# Designing a minibinder for a JmjC domain-containing protein

The target is a eukaryotic JmjC domain-containing protein.

Target sequence: MKLLTLEQFIEKHILSSNDTVGYLAQHQLFDQIPELKKDICIPEYCCLSKNDETFSEPDINAWFGPRGTITPLHYDPKHNLLSQVVGRKKILLYSPEDSLNLYPHDSKMLHNTARVDPQAPNFQNFPRYKLAKCYQCILYPGEMLYIPPKWWHYVKSMDISFSVSFWWE

Starting binder sequence: MVSIDIKEKERDGQKYYDVIIIYKGKQFNVTILGLIPKFRPENGPATLKEQLDVVEIIRKVIEYIKSQ

The predicted pose of the binder on its target:
């Protein structure tokens, strides 16, 4: 019996594989570790980076979650490549030029997070949200989405979902 | 060698681009809406290196589109 860390599984079957075998092996992982369905993010794995300090190598994070998992509307300062492996994700995107229309939190810790909830917008409290241009897509298995720095995004899992994000400067 | 084919399209008054990139013999189908690219390999999964190389190619395509 062979046990793999999540990182080893992703590297062997998802990141370097050119076939569908890695996708099927992931289904077995979900069956073997059902508690991962409760974790929409695996923070320890999401923080992994190459130890050699090369600034050109991406940080790699994995996202496991049940249907309906939400990543609230926010932006990141880095380049982001979102690679969808299992399930579908609905993604809402907004240009940095719309930042004031999304009502970012005032605090330094949360300034990259919007107070607007796109799923249930409160137009009385956030009237400028009507001015924001929303780009929407559904990300299917095998597809990748490039999100440039400072672009706002909101992500909802439409199915049990496994995705891998790559961030770099 | 890289081959790039760009087709401008419109849906409901919104401009978007369908782009086909051939990179090292592999085809990537790209849709660019609002300068945000979504893409996939046509013939099976791409390696991480291939994905990142294609992102850099797509970013150059976007700069070309913006210059038009």
């Amino acid at each position: 019996m062979k046990l793999l860390t999540l990182e080893q599984f992703i590297e062997k079957h998802i990141l370097s594989s050119n076939d569908t075998v890695g996708y099927l092996a992931q289904h077995q992982l979900f069956d073997q570790i059902p508690e991962l369905k409760k974790d929409i993010c695996i923070p320890e794995y999401c923080c992994l980076s190459k130890n050699d300090e090369t600034f050109s190598e991406p940080d790699i994070n994995a996202w496991f979650g049940p249907r309906g998992t939400i990543t609230p509307l926010h932006y990141d300062p880095k380049h982001n490549l979102l690679s969808q492996v299992v399930g579908r994700k609905k993604i809402l995107l907004y240009s940095p030029e719309d930042s004031l229309n999304l009502y970012p939190h005032d605090s330094k810790m949360l300034h990259n997070t919007a107070r607007v909830d796109p799923q249930a917008p409160n137009f009385q409290n956030f009237p400028r949200y009507k001015l924001a241009k929303c780009y929407q897509c559904i990300l299917y298995p095998g597809e990748m989405l490039y999100i440039p720095p400072k672009w706002w995004h909101y992500v909802k899992s439409m199915d049990i979902s496994f995705s891998v994000s790559f961030w770099w400067e | 060698m890289v081959s790039i084919d760009i087709k401008e399209k419109e849906r409901d008054g919104q401009k978007y681009y369908d782009v086909i990139i051939i990179y090292k013999g592999k085809q990537f189908n790209v849709t660019i809406l609002g300068l945000i690219p979504k893409f996939r390999p046509e013939n099976g999964p791409a390696t991480l290196k291939e994905q990142l190389d294609v992102v850099e190619i797509i970013r150059k395509v976007i700069e070309y589109i913006k210059s038009q």

All structures and binding effects described here are computed, and none has been measured.

## The loop and strand 4

Q: What happens with G34M in a binder loop and F39M in strand 4?

A: The candidate is predicted to bind much worse. In the starting design, Gly34 grazes the target's Tyr135 and Trp151, while Phe39 rests against its Leu81 and Met144. With both methionines, the binder cannot be placed reliably, so neither change can be singled out. The start remains the incumbent, the best design so far.

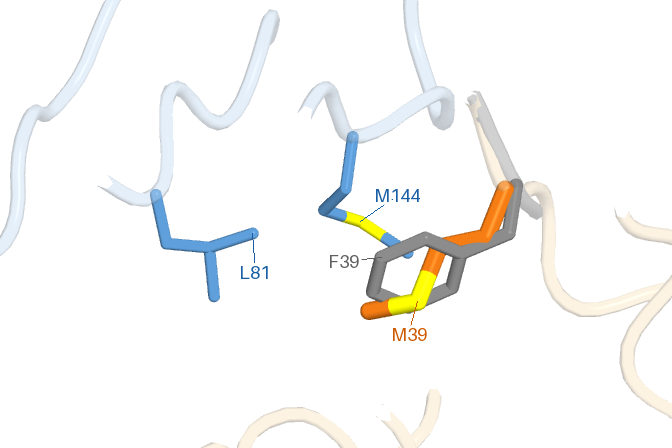
F39M overlaid on the earlier pose, with the old side chain gray, the new one orange, and target Leu81 and Met144 blue. In every panel, a dashed line is a polar contact in that particular model; a bond that most other predictions lack is treated as absent in the text.

Q: How does G34A fare alone?

A: Predicted affinity decreases, and the change is dropped. Alanine makes fuller contact with target Tyr135, but the binder shifts. The loop may need glycine's small size or backbone freedom.

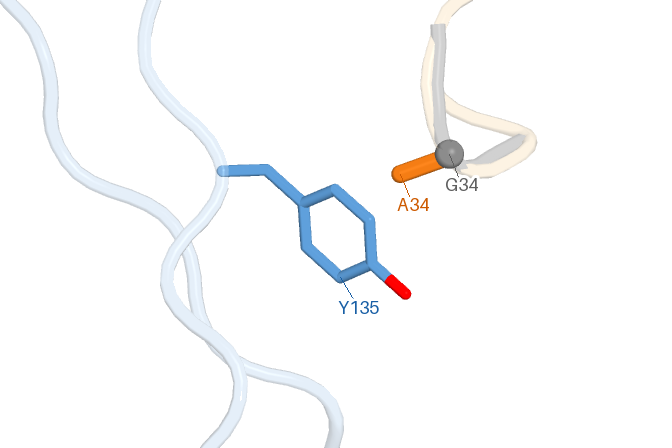
G34A beside target Tyr135, with the old binder overlaid on the new pose.

## Around the loop and along the helix

Q: What about L33H in strand 3 with R59E in the helix?

A: The pair is predicted to be harmful and is discarded. His33 meets target Tyr135 more fully than leucine does, and Glu59 adds a hydrogen bond to the existing contact with target Tyr146. These contacts do not explain the decline.

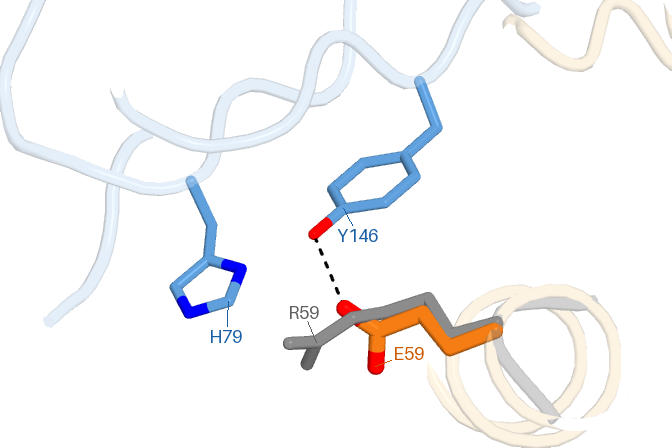
R59E with target His79 and Tyr146.

Q: What do S3D in strand 1 and L35A in the loop do?

A: The modelled interface improves, making this candidate the incumbent. Ala35 lies against target Trp151, whereas leucine has no stable partner, and binder Gln14 now reaches target Lys133. Position 3 makes no lasting contact either way, so L35A seems the likelier contributor, though it is not tested alone.

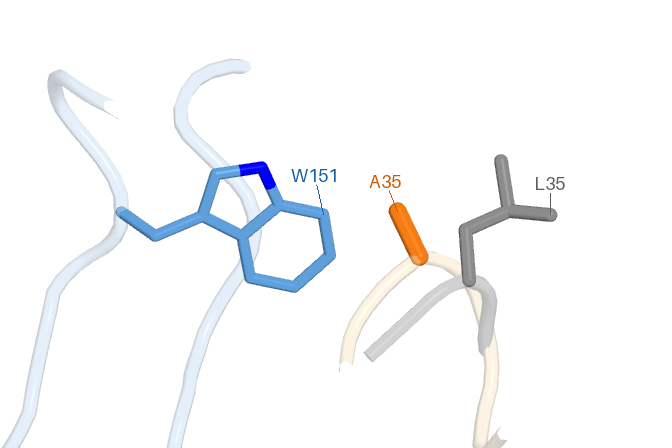
L35A beside target Trp151.

Q: How does the helix respond to Q51V?

A: This candidate is predicted to bind more weakly, so Gln51 stays. Valine still touches target Met144, but binder Gln14 loses target Lys133 and binder Val55 loses target Leu81. The shorter, branched side chain may alter how the helix sits.

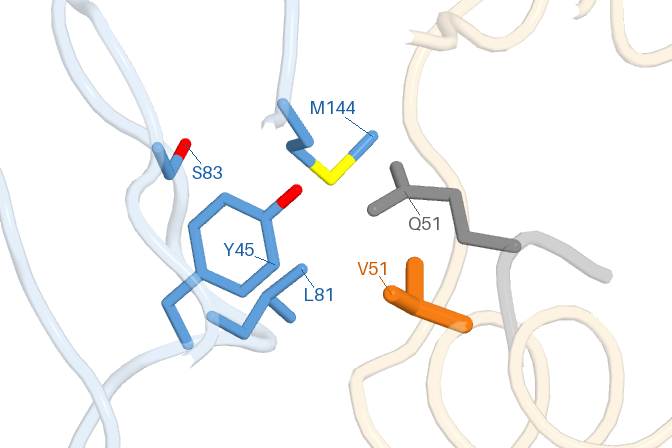
Q51V among target Tyr45, Leu81, Ser83 and Met144.

Q: What does G34A do now that its neighbor is Ala35?

A: Predicted affinity decreases sharply, and glycine is retained. Ala34 presses on target Tyr135, but the binder's recently gained contacts with target Trp151 and Lys133 disappear. One closer contact can come at the expense of others.

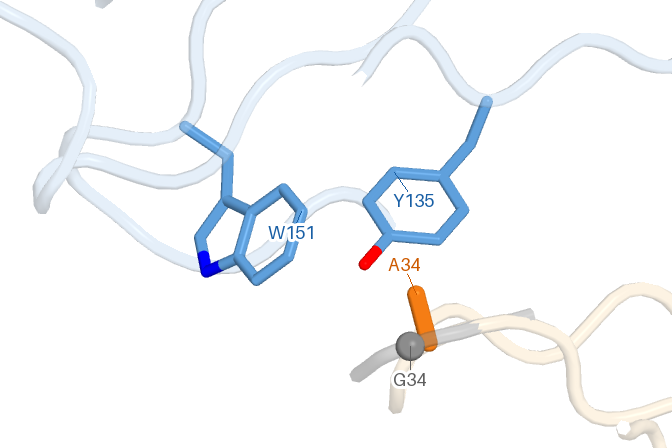
G34A with target Tyr135 and Trp151.

## The surface around target Leu81 and Met144

Q: What follows from F39H in strand 4 with V55T in the helix?

A: The pair is predicted to be very harmful, and the incumbent stands. Binder Phe39 and Val55 both touch target Leu81, with Val55 also meeting target Tyr146 and Trp168. The candidate has no dependable placement, perhaps because both replacements bring polar groups to a hydrophobic surface.

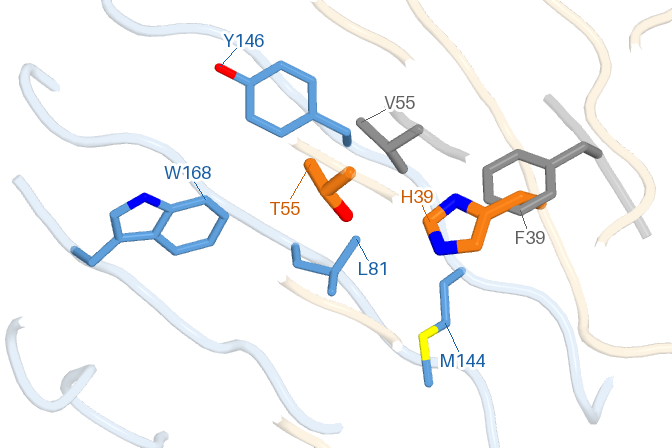
F39H and V55T with target Leu81, Met144, Tyr146 and Trp168.

Q: And F39M by itself?

A: It is predicted to bind much worse and is set aside. Methionine keeps the contacts with target Leu81 and Met144, including the backbone hydrogen bond to Met144. With the partners unchanged, the difference may lie in shape: a flexible chain could fill this site less well than a flat, rigid ring.

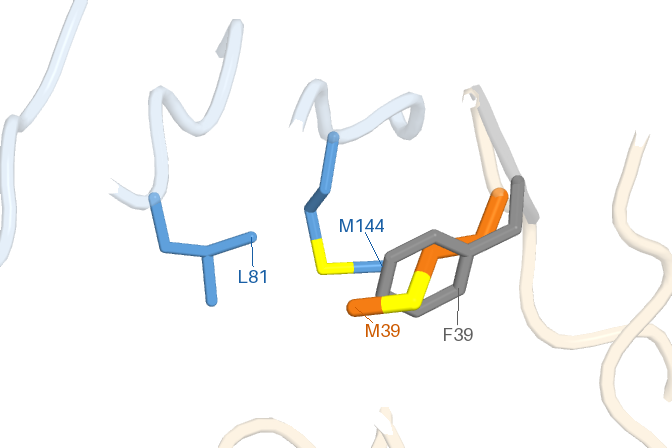
F39M against target Leu81 and Met144.

Q: What is the effect of Q14Y in strand 2 with V55Y in the helix?

A: The modelled interface deteriorates severely, so neither is kept. In the incumbent, Gln14 touches target Lys133, and Val55 nestles among target Leu81, Tyr146 and Trp168. No convincing bound arrangement emerges with the tyrosines. Crowding at position 55 is plausible, but either change could be responsible.

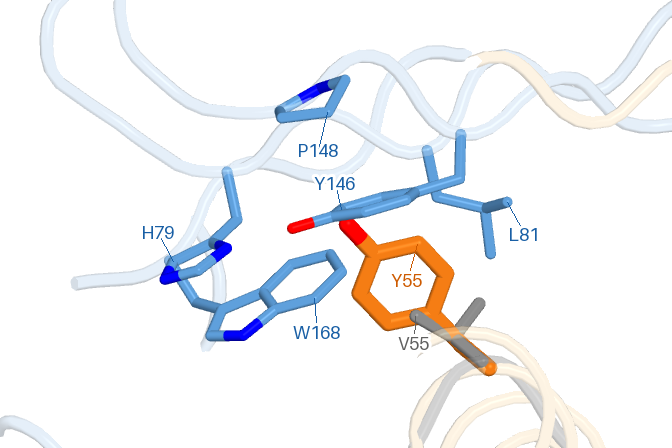
V55Y overlaid on the earlier pose, near target Leu81, Tyr146 and Trp168.

Q: How does F28W in strand 3 turn out?

A: The candidate is predicted to bind more tightly and becomes the incumbent. Phe28 has no consistent contact with the target, whereas tryptophan reaches its Met144, probably because the larger ring spans the gap. Binder Gln51 also gains a hydrogen bond to target Ser83.

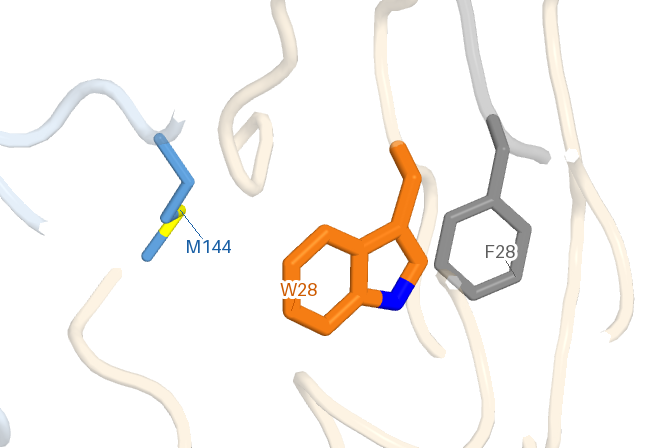
F28W beside target Met144.

## The binder's loops

Q: What comes of P45V and T47W, in the loop before the helix?

A: Predicted affinity decreases greatly, and both are dropped. Val45 loses proline's faint contact with target Ser16. Trp47, unlike threonine, settles against target Cys41 and Pro43, and binder Leu33 gains target Tyr135. The added contacts do not account for the result, though losing proline's rigidity might.

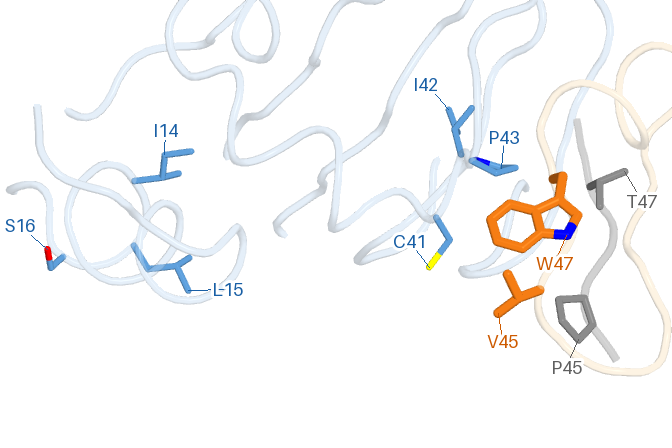
P45V and T47W near target Ser16, Cys41 and Pro43.

Q: How does G34A behave with Trp28 in place?

A: It is predicted to bind far more weakly, leaving the incumbent unchanged. The binder shifts, and position 34 trades a glancing contact with target Tyr135 for one with target Trp151. Alanine has now fared poorly in three backgrounds, suggesting that this loop depends on glycine.

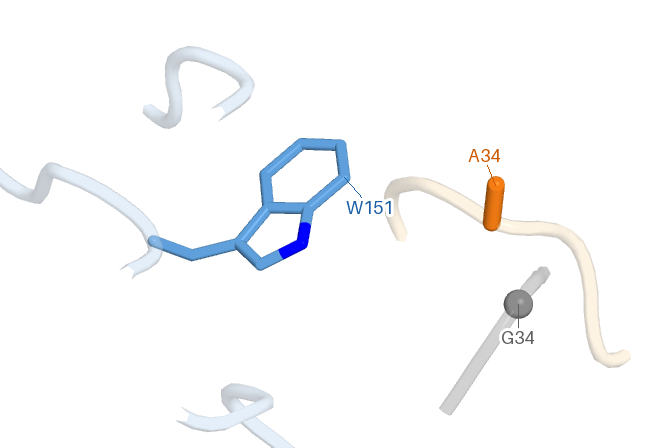
G34A near target Trp151, with the old binder overlaid on the new pose.

## Along strand 4 and the adjoining loop

Q: What does F39H do without V55T?

A: Alone, it is still predicted to be very harmful and is rejected. The binder again lacks a reliable placement. Histidine is aromatic but smaller and more polar than phenylalanine, which probably suits target Leu81 and Met144 poorly.

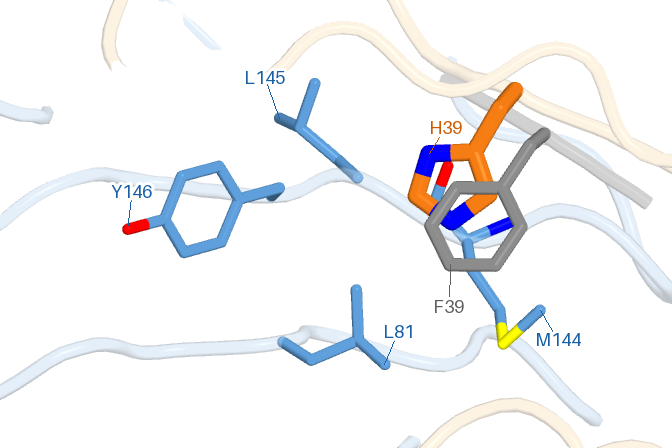
F39H with target Leu81, Met144, Leu145 and Tyr146.

Q: What about P37A in strand 4?

A: Predicted affinity increases, and this candidate takes over as incumbent. Alanine gives up proline's packing against target Tyr146 but keeps the backbone hydrogen bond to it. As the binder shifts, its Leu33 meets target Tyr135 and its Arg59 hydrogen-bonds to target His79, while its Ile36 leaves target Leu145. The benefit may come from this reseating.

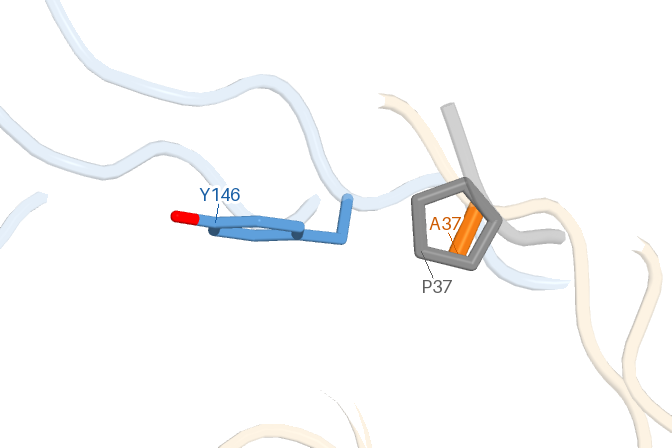
P37A beside target Tyr146.

Q: How does the loop take A35D?

A: The change is predicted to be harmless but brings no clear gain, so Ala35 stays. Aspartate keeps the contact with target Trp151, and binder Pro41 picks up target Met144. This position apparently has room for a small charged side chain.

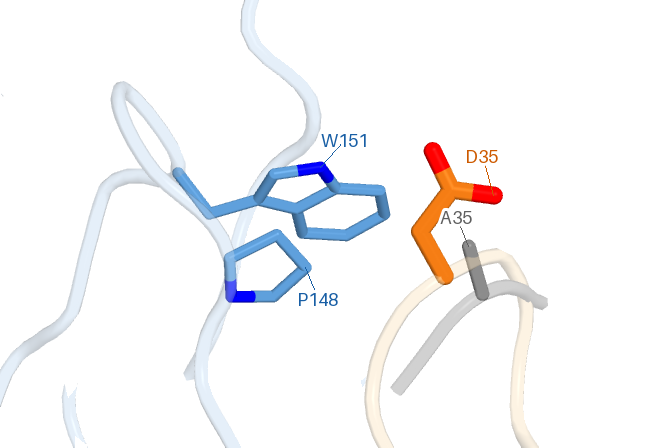
A35D with target Pro148 and Trp151.

Q: What does F39D do in strand 4?

A: The candidate is predicted to bind much worse and is discarded. No trustworthy placement is found. Aspartate removes the ring that covers target Leu81 and Met144, and burying its charge there would probably be costly.

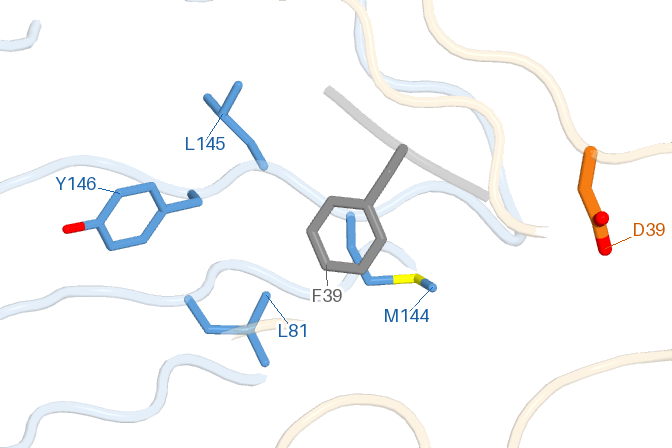
F39D overlaid on the earlier pose, with target Leu81, Met144, Leu145 and Tyr146.

Q: And I36E, in the same strand?

A: The modelled interface deteriorates greatly, so Ile36 is retained. Glutamate keeps isoleucine's target partners, Leu93, Pro148 and Trp151, and adds Ile147, but this nonpolar setting likely compensates poorly for its charge. Although binder Leu33 gains target Cys137, binder Val55 loses target Leu81, and binder Arg59 loses its hydrogen bond to target His79.

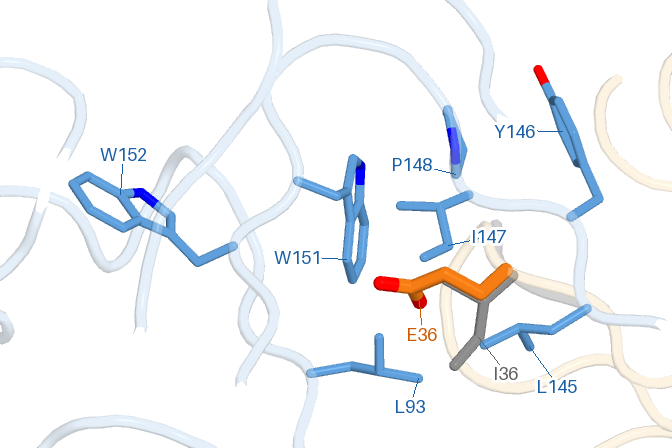
I36E among target Leu93, Ile147, Pro148 and Trp151.

## The whole interface

The best design carries S3D, F28W, L35A and P37A. It is predicted to bind far better than the start, and its interface is modelled with confidence.

Final binder sequence: MVDIDIKEKERDGQKYYDVIIIYKGKQWNVTILGAIAKFRPENGPATLKEQLDVVEIIRKVIEYIKSQ

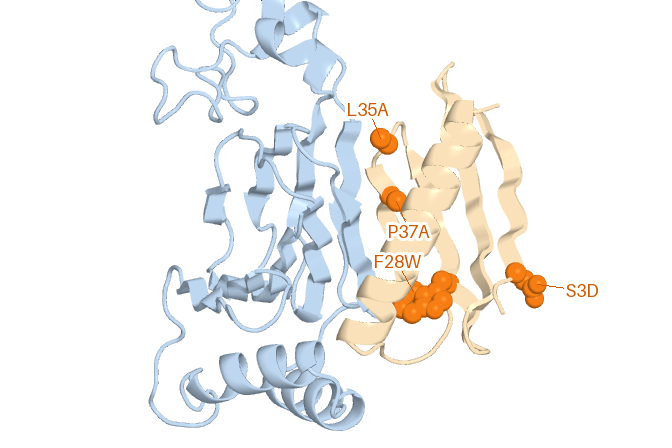
The final complex, with the target pale blue, the binder pale orange, and side chains that differ from the start as orange spheres.

The predictions favor a binder whose strand 4 forms backbone hydrogen bonds to target Met144 and Tyr146 and presents two hydrophobic anchors. Binder Phe39 covers target Leu81 and Met144, and binder Ile36 sits among target Leu93, Pro148 and Trp151. Between the anchors, alanine is preferred to proline at 37. Binder Lys38, never varied, forms a salt bridge with target Glu143.

Around that strand, the predictions favor tryptophan at binder position 28, glycine at 34, and a small residue at 35, where alanine and aspartate fare alike. The helix contributes hydrogen bonds through Gln51 and Arg59 and nonpolar contacts through Leu48, Leu52, Val55 and Ile62. The case for keeping Val55 and Arg59 is less certain, since each is changed only as part of a pair.

The predictions argue against methionine, histidine or aspartate at binder position 39, glutamate at 36, alanine at 34, valine at 51, and P45V combined with T47W. Several of these preserve or add contacts, so a side chain's shape and polarity appear to matter more than how many target residues it touches.